Client: The site on this Sporosarcina anti-sigma factor antagonist mixes greasy side chains with polar and charged ones. How does a binder cover the first kind without stranding the second away from water?

The target sequence is: MADIEILDNGILVATLRGELDNHKANRIRTQISASIFTGQVRAVIWNLEGLGFMDSAGIGLILGRMRDLAPTGGETLILNPSTTMEKIFNFSGLGPNIRHCTVDMAIGEIGGVLHEQ

The starting minibinder is: MTEEEKFFAQIVGVLKEAGYPEKAAIEIALSLMEQLGRPNSPKIKELYEAYKAGDEERFKKAYEAIFAN

In silico complex, binder last:
């Protein structure tokens, strides 16, 4: 399960809750990819707070959209992963993208970067 | 072990320690490697092919071969 909110400043906040079936994951992938491609979304915040297990569909969503953002220089933040998922992300080179903060704090961090551009 | 096999083993190990079933841990590790664009070693490729084929004996051999040496 995932909830998507796109803010006026081009930040997309995606909250992952529980497992995703492949159909829902593909739909969400297409929606977020399209929003990045059109320029509507220029940064993505993944809120993982309270998520105990992440399956391969969830991993694919995060990494795939991060790849979509790379050509634009857009930022990806991963908030509040479980200890297990944080280890996985660290091994994957994503340590710099991890934050332990509220969504509002993460929005503020990215907002500062976007203003400098 | 190659760097790719070390990465695979680390991911599987962390997930199993956290209580993931071994099959789920392997699926996640293979997906992660694919998404990161990491080159598959011959041993990882054999494991993936055995998994797709549903060949339990081949899968077990492939998995064990990664940790040999």
């Amino acid at each position: 399960m995932a909830d998507i909110e796109i803010l006026d400043n081009g930040i997309l906040v995606a909250t992952l809750r529980g497992e995703l079936d492949n159909h829902k994951a593909n739909r969400i992938r297409t929606q977020i990819s399209a929003s990045i491609f059109t320029g509507q979304v220029r940064a993505v915040i993944w809120n993982l707070e309270g998520l105990g297990f992440m399956d391969s569909a969830g991993i694919g969503l995060i990494l795939g959209r991060m790849r979509d953002l790379a050509p634009t220089g857009g930022e990806t933040l991963i908030l509040n992963p479980s200890t297990t998922m944080e280890k996985i992300f660290n091994f994957s080179g994503l340590g710099p993208n991890i934050r332990h903060c509220t969504v509002d704090m993460a929005i503020g961090e990215i907002g500062g970067v976007l203003h400098e551009q | 072990m190659t760097e790719e096999e070390k990465f695979f083993a680390q991911i599987v190990g962390v997930l199993k320690e956290a209580g993931y079933p071994e099959k789920a841990a392997i699926e996640i590790a293979l997906s992660l490697m694919e998404q990161l664009g990491r080159p598959n070693s011959p041993k990882i490729k054999e494991l993936y092919e055995a998994y797709k084929a549903g060949d339990e004996e081949r899968f077990k051999k492939a998995y064990e071969a990664i940790f040999a040496n």

Consultant: That depends on shape as well as chemistry. Every structure and binding effect here is a model's prediction, not a laboratory measurement. Of the residues we discuss, those numbered 53 and above are the target's, and the rest are the binder's.

Client: In binder helix 1, A18 rests on the target's T84; in helix 2, L32 meets I59. How does A18Q with L32I fare against the start?

Consultant: Far worse, by prediction. No reliable bound arrangement emerges, so contacts cannot say which change is responsible.

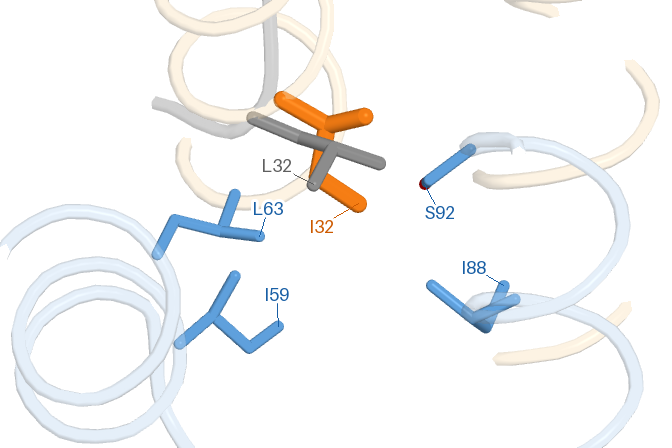
L32I near target I59, L63, I88 and S92, with the old side chain gray, the new one orange and target residues blue. Each close-up shows one of several predicted models, with close polar atoms joined by dashes; the description keeps to bonds found in a majority of the models.

Client: Q35 lies against G60 and L63 and hydrogen-bonds to R67, S31 grazes S56, and E5 and Y48 have no steady partners. Would E5Q, S31D, Q35D and Y48L raise or lower binding?

Consultant: Lower it sharply, the model predicts, leaving no trustworthy complex. The aspartates may put charge too near a greasy surface.

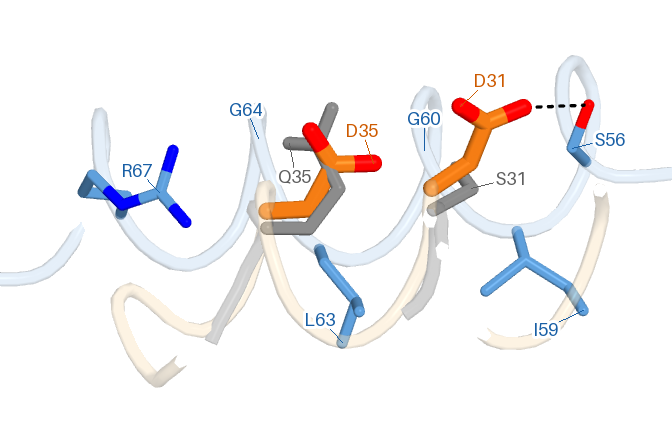
Q35D and S31D near target S56, I59, L63 and R67.

Client: What do you anticipate from A18Q, beside T84, with Y51L, at a helix 3 position lacking steady contact?

Consultant: A predicted decline. Q18 keeps touching T84 and adds a hydrogen bond to it, so the contacts don't explain the loss.

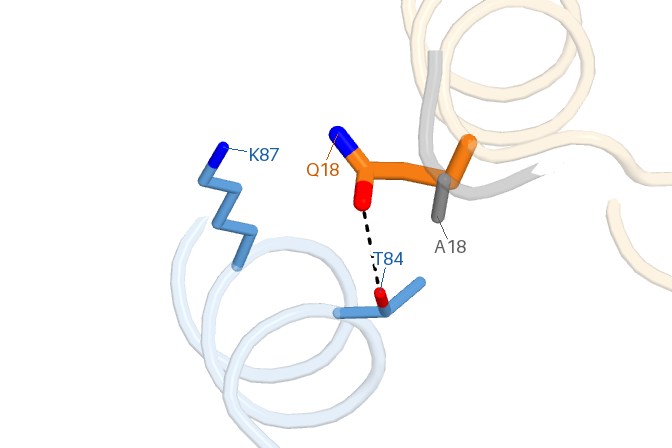
A18Q near target T84 and K87.

Client: Does A18F with L32I, at the T84 and I59 contacts, strengthen the hold?

Consultant: No, modelled binding is much weaker, with no dependable placement. Phenylalanine may crowd alanine's spot, though its effect isn't isolated.

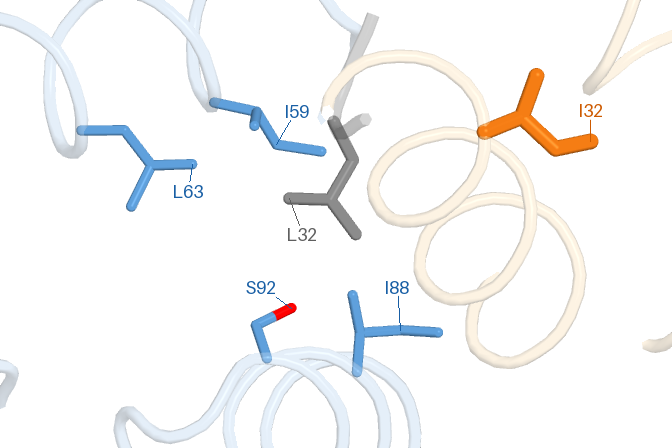
L32I laid onto the earlier design's pose, near target I59, L63, I88 and S92.

Client: I11 touches I88 and F91, A18 touches T84, E27 brushes S56, and L36 meets L63 and S92. Are I11L, A18V, E27D and L36D likely to hurt?

Consultant: Yes, badly, in the prediction. The binder finds no convincing position, perhaps because D36 brings charge where leucine covered L63.

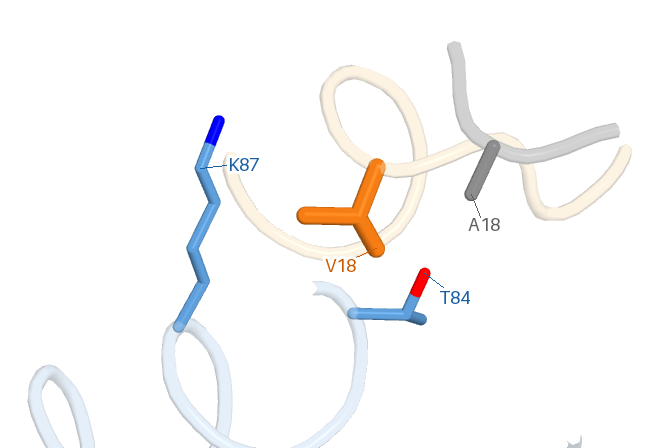
A18V near target T84 and K87.

Client: Q10 leans on F91, and S31 skims S56. How does Q10W with S31T fare?

Consultant: Better, as modelled, and it becomes the current lead. W10 reaches K87 as well as F91, and T31 meets I59. Added nonpolar surface from either change may outweigh V14 losing K87 and F91, and Q35 losing G60.

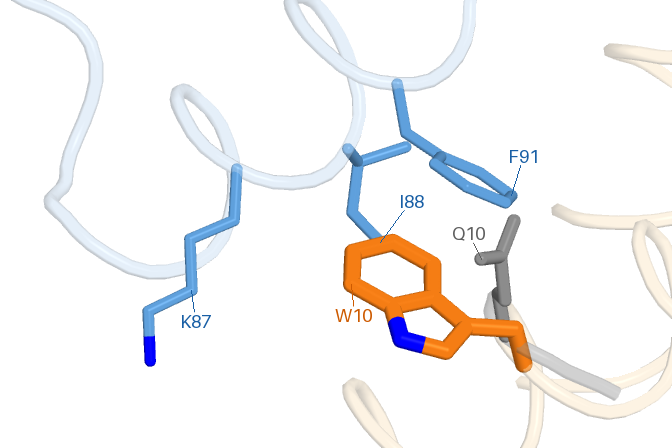
Q10W near target K87, I88 and F91.

Client: L15 sits against I88, while Q35 touches L63 and hydrogen-bonds to R67 and the G64 backbone. Would L15K with Q35I raise or lower binding?

Consultant: The prediction is far lower, without a credible complex. Lysine probably buries a charge, and isoleucine's side chain cannot hydrogen-bond.

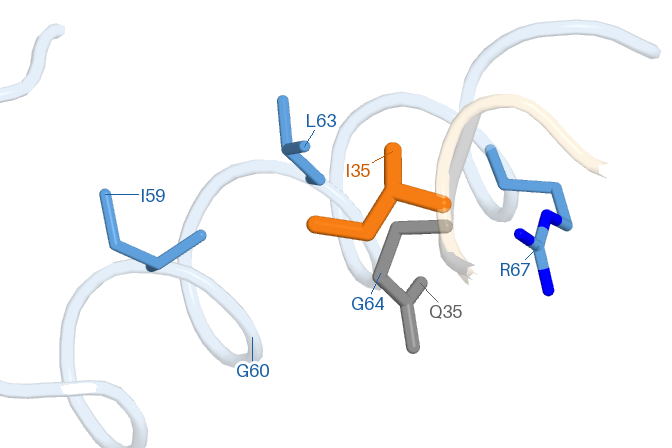
Q35I laid onto the earlier design's pose, near target L63, G64 and R67.

Client: I11 and V14 contact I88, E27 grazes S56, and L36 covers L63 and S92. What would you expect from I11A, V14Q, E27S and L36F?

Consultant: A steep computed decline. S27 hydrogen-bonds to S56 and F36 meets S92 and L94, but A11 and Q14 only skim the target. Thinner hydrophobic packing along helix 1 is a plausible cause.

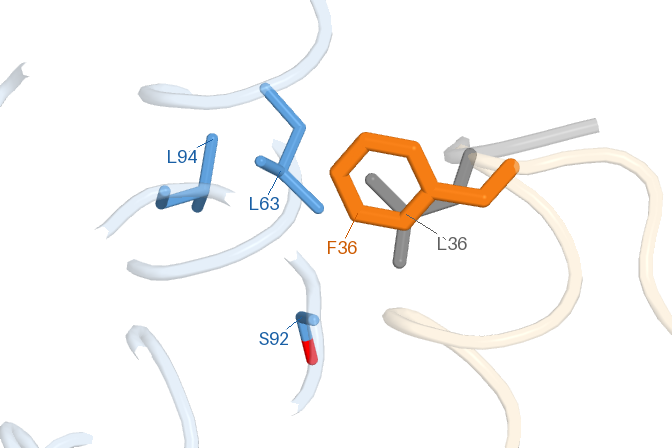
L36F near target L63, S92 and L94.

Client: W10 touches K87 and F91, A18 touches T84, L32 meets I59, and Q35 engages L63, G64 and R67. Do W10Q, A18Q, L32I and Q35H strengthen the hold?

Consultant: Yes, predicted binding improves, making this the current lead. Q10 keeps F91, Q18 hydrogen-bonds to T84 and touches K87, and I32 turns to F91. H35 lies against L63 and S92 and hydrogen-bonds to R67. Nearby, I28 gains I88 as I11 and V14 lose it. A18Q with L32I fares poorly in the starting binder, so that pair's effect seems to depend on T31, H35 or both.

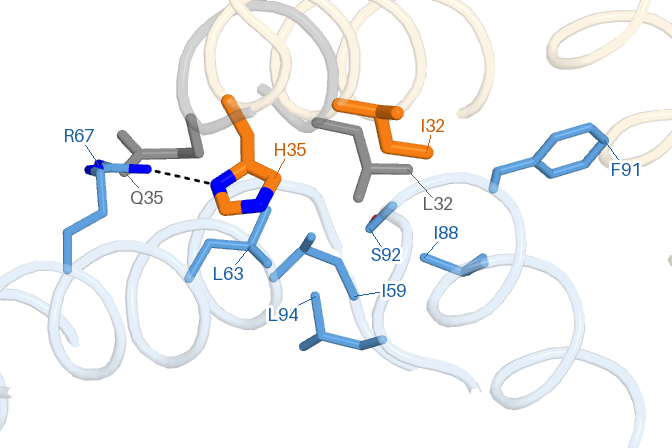
Q35H and L32I near target I59, L63, R67, F91 and S92.

Client: L15 contacts I88, and I32 contacts F91. Is L15E with I32V likely to hurt?

Consultant: Yes, a severe loss is expected, and the binder's placement is uncertain. Glutamate probably suits I88 poorly, while valine shortens the reach toward F91.

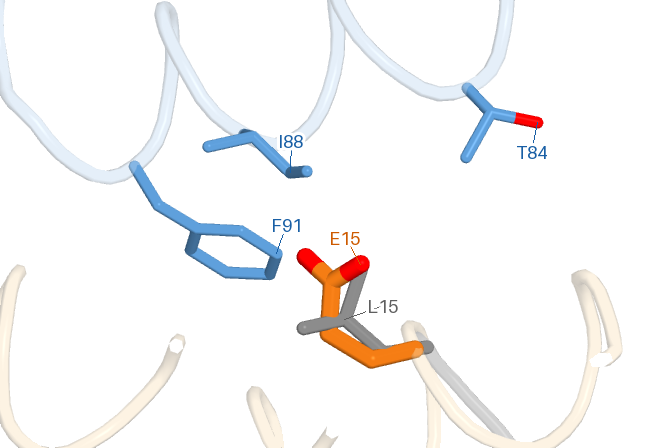
L15E laid onto the earlier design's pose, near target T84, I88 and F91.

Client: The loop residue Y20 touches F53, T84 and I88 and hydrogen-bonds to the M54 backbone. How does Y20I fare with I32M, at the F91 contact?

Consultant: Far worse in the model, which yields no reliable complex. Isoleucine lacks tyrosine's ring and hydroxyl, a likely cost, although methionine may contribute.

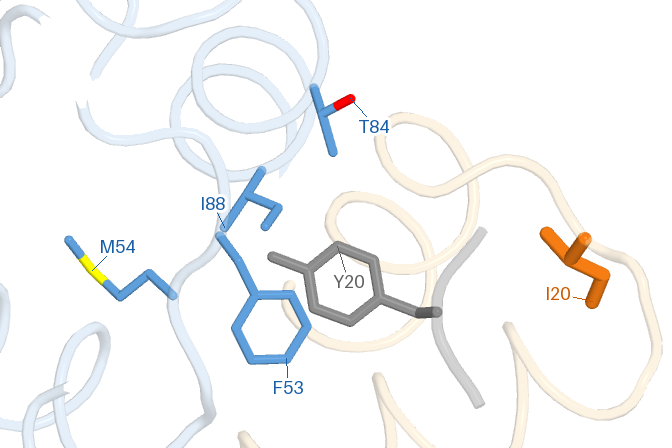
Y20I laid onto the earlier design's pose, near target F53, M54, T84 and I88.

Client: Q10 and I32 both rest on F91. Would Q10A with I32L raise or lower binding?

Consultant: Lower it greatly, by prediction. A10 scarcely reaches F91, and L32 returns to I59. Both changes uncover the aromatic ring, which may explain the loss.

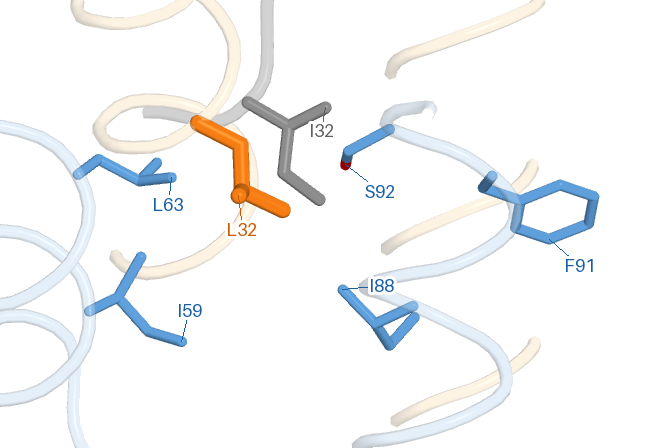
I32L near target I59, I88 and F91.

Client: Q18 engages T84 and K87, and I28 spans D55, S56 and I88. What do you anticipate from Q18E with I28S?

Consultant: A large predicted decline. E18 keeps those contacts and adds a salt bridge to K87, but S28 hardly meets the target. The charge pair apparently cannot repay the lost packing.

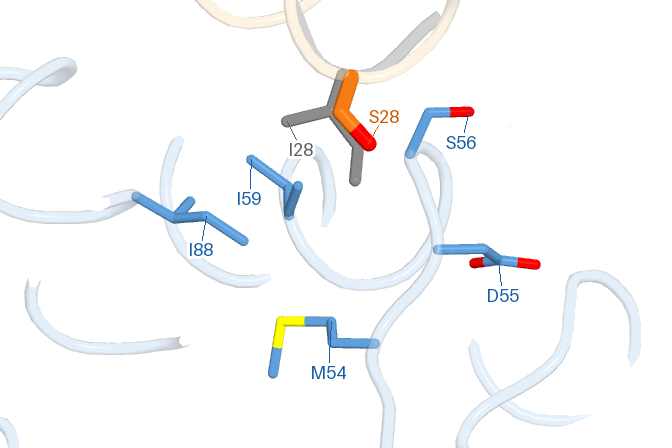
I28S near target D55, S56, I59 and I88.

Client: F7 lies on F91, and Q18 hydrogen-bonds to T84. Does F7V with Q18V strengthen the hold?

Consultant: No, computed binding weakens. V7 has no steady contact, and V18 touches T84 and K87 without the hydrogen bond. Either loss could matter, despite new S92 contacts from H35 and L36.

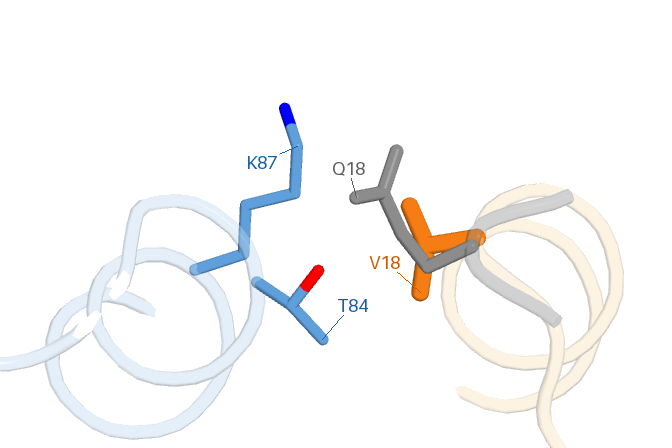
Q18V near target T84 and K87.

Client: L15 meets I88, and Y51 brushes S56. Is L15F with Y51Q likely to hurt?

Consultant: Yes, heavily, as modelled. F15 touches T84, K87, I88 and F91, yet I28 loses D55 and I88, and Q51 has no steady partner. The larger ring may wedge helix 2 away.

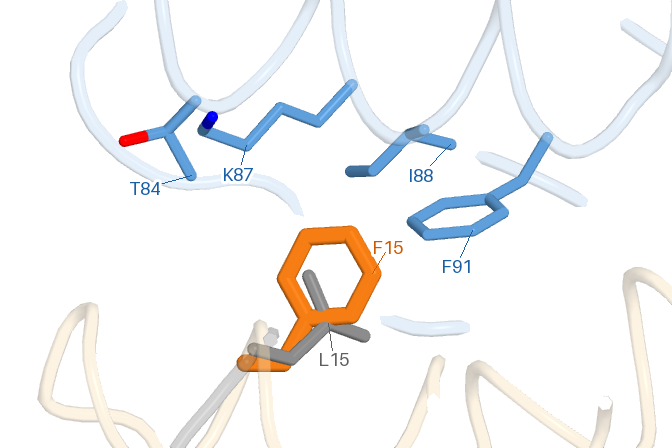
L15F near target T84, K87, I88 and F91.

Client: V14 contacts F91, while L36 just grazes F91 and S92. How does V14P with L36D fare?

Consultant: Far worse, the model predicts. P14 only brushes T84, and D36 holds nothing steadily. Proline may distort helix 1, and aspartate removes a greasy side chain.

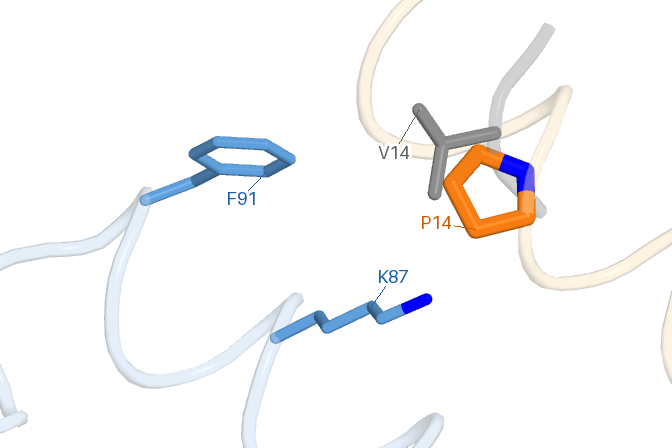
V14P near target K87 and F91.

Client: T31 lightly touches S56, I59, G60 and L63, and the loop residue P39 has no steady contact. Would T31V with P39L raise or lower binding?

Consultant: Raise it, by prediction, so this becomes the current lead. V31 settles on I59, while L39 has no steady partner. Elsewhere, E34 forms a salt bridge with R67, L36 meets S92, and Y51 hydrogen-bonds to S56. Swapping a hydroxyl for a methyl plausibly suits I59, though the loop change may also help.

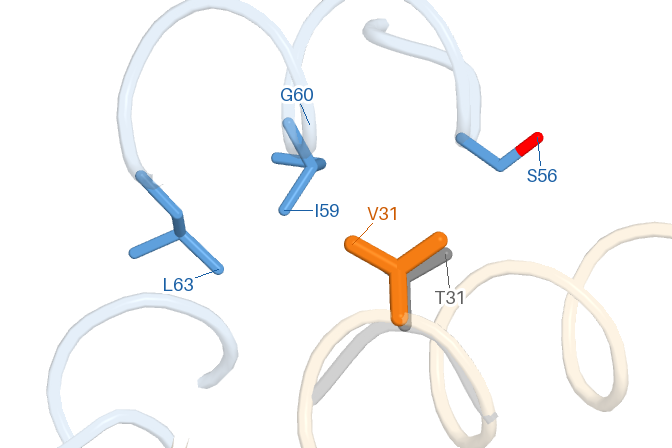
T31V near target S56, I59, G60 and L63.

Client: F7 and V14 touch F91, V31 touches I59, and I28 spans D55, S56, I59 and I88. What would you expect from F7W, V14W, I28V and V31I?

Consultant: A large modelled decline. W14 reaches T84, K87 and F91, but W7 and I31 make only glancing contact, V28 loses I88, and Q10 loses F91. The added bulk may disturb a close fit.

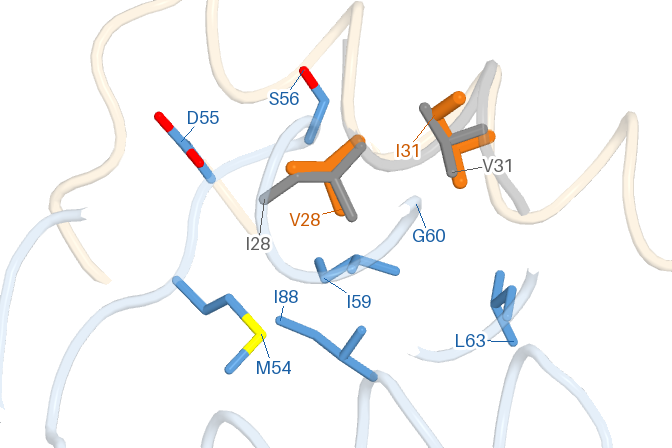
I28V and V31I near target D55, S56, I59, L63 and I88.

Client: Which design comes out best overall?

Consultant: The one carrying A18Q, S31V, L32I, Q35H and P39L. It is predicted to bind far better than the start, with a confidently modelled interface.

Its sequence is: MTEEEKFFAQIVGVLKEQGYPEKAAIEIALVIMEHLGRLNSPKIKELYEAYKAGDEERFKKAYEAIFAN

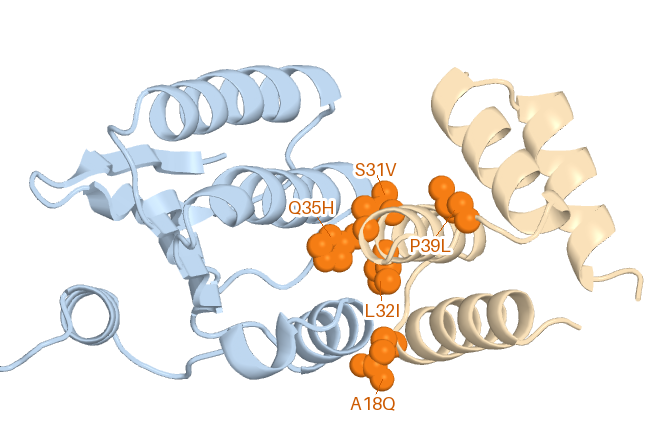
The final complex, with the target pale blue, the binder pale orange and side chains that differ from the start as orange spheres.

Client: What does this target want from a binder?

Consultant: The predictions favor closely fitted hydrophobic packing. Binder F7, Q10, I11, V14 and I32 surround target F91, L15 and I28 cover I88, and I28 and V31 cover I59. Around that core they favor polar partners: tyrosine at 20 for F53 and the M54 backbone, glutamine at 18 for T84, histidine at 35 and glutamate at 34 near R67, and tyrosine at 51 for S56.

They disfavor designs with charge or extra bulk at 15, aspartate at 31, 35 or 36, proline at 14, or smaller side chains at 7, 20 or 28. These changes all come in combinations, so each rule is an inference, and a residue that suits one set of neighbors may not suit another.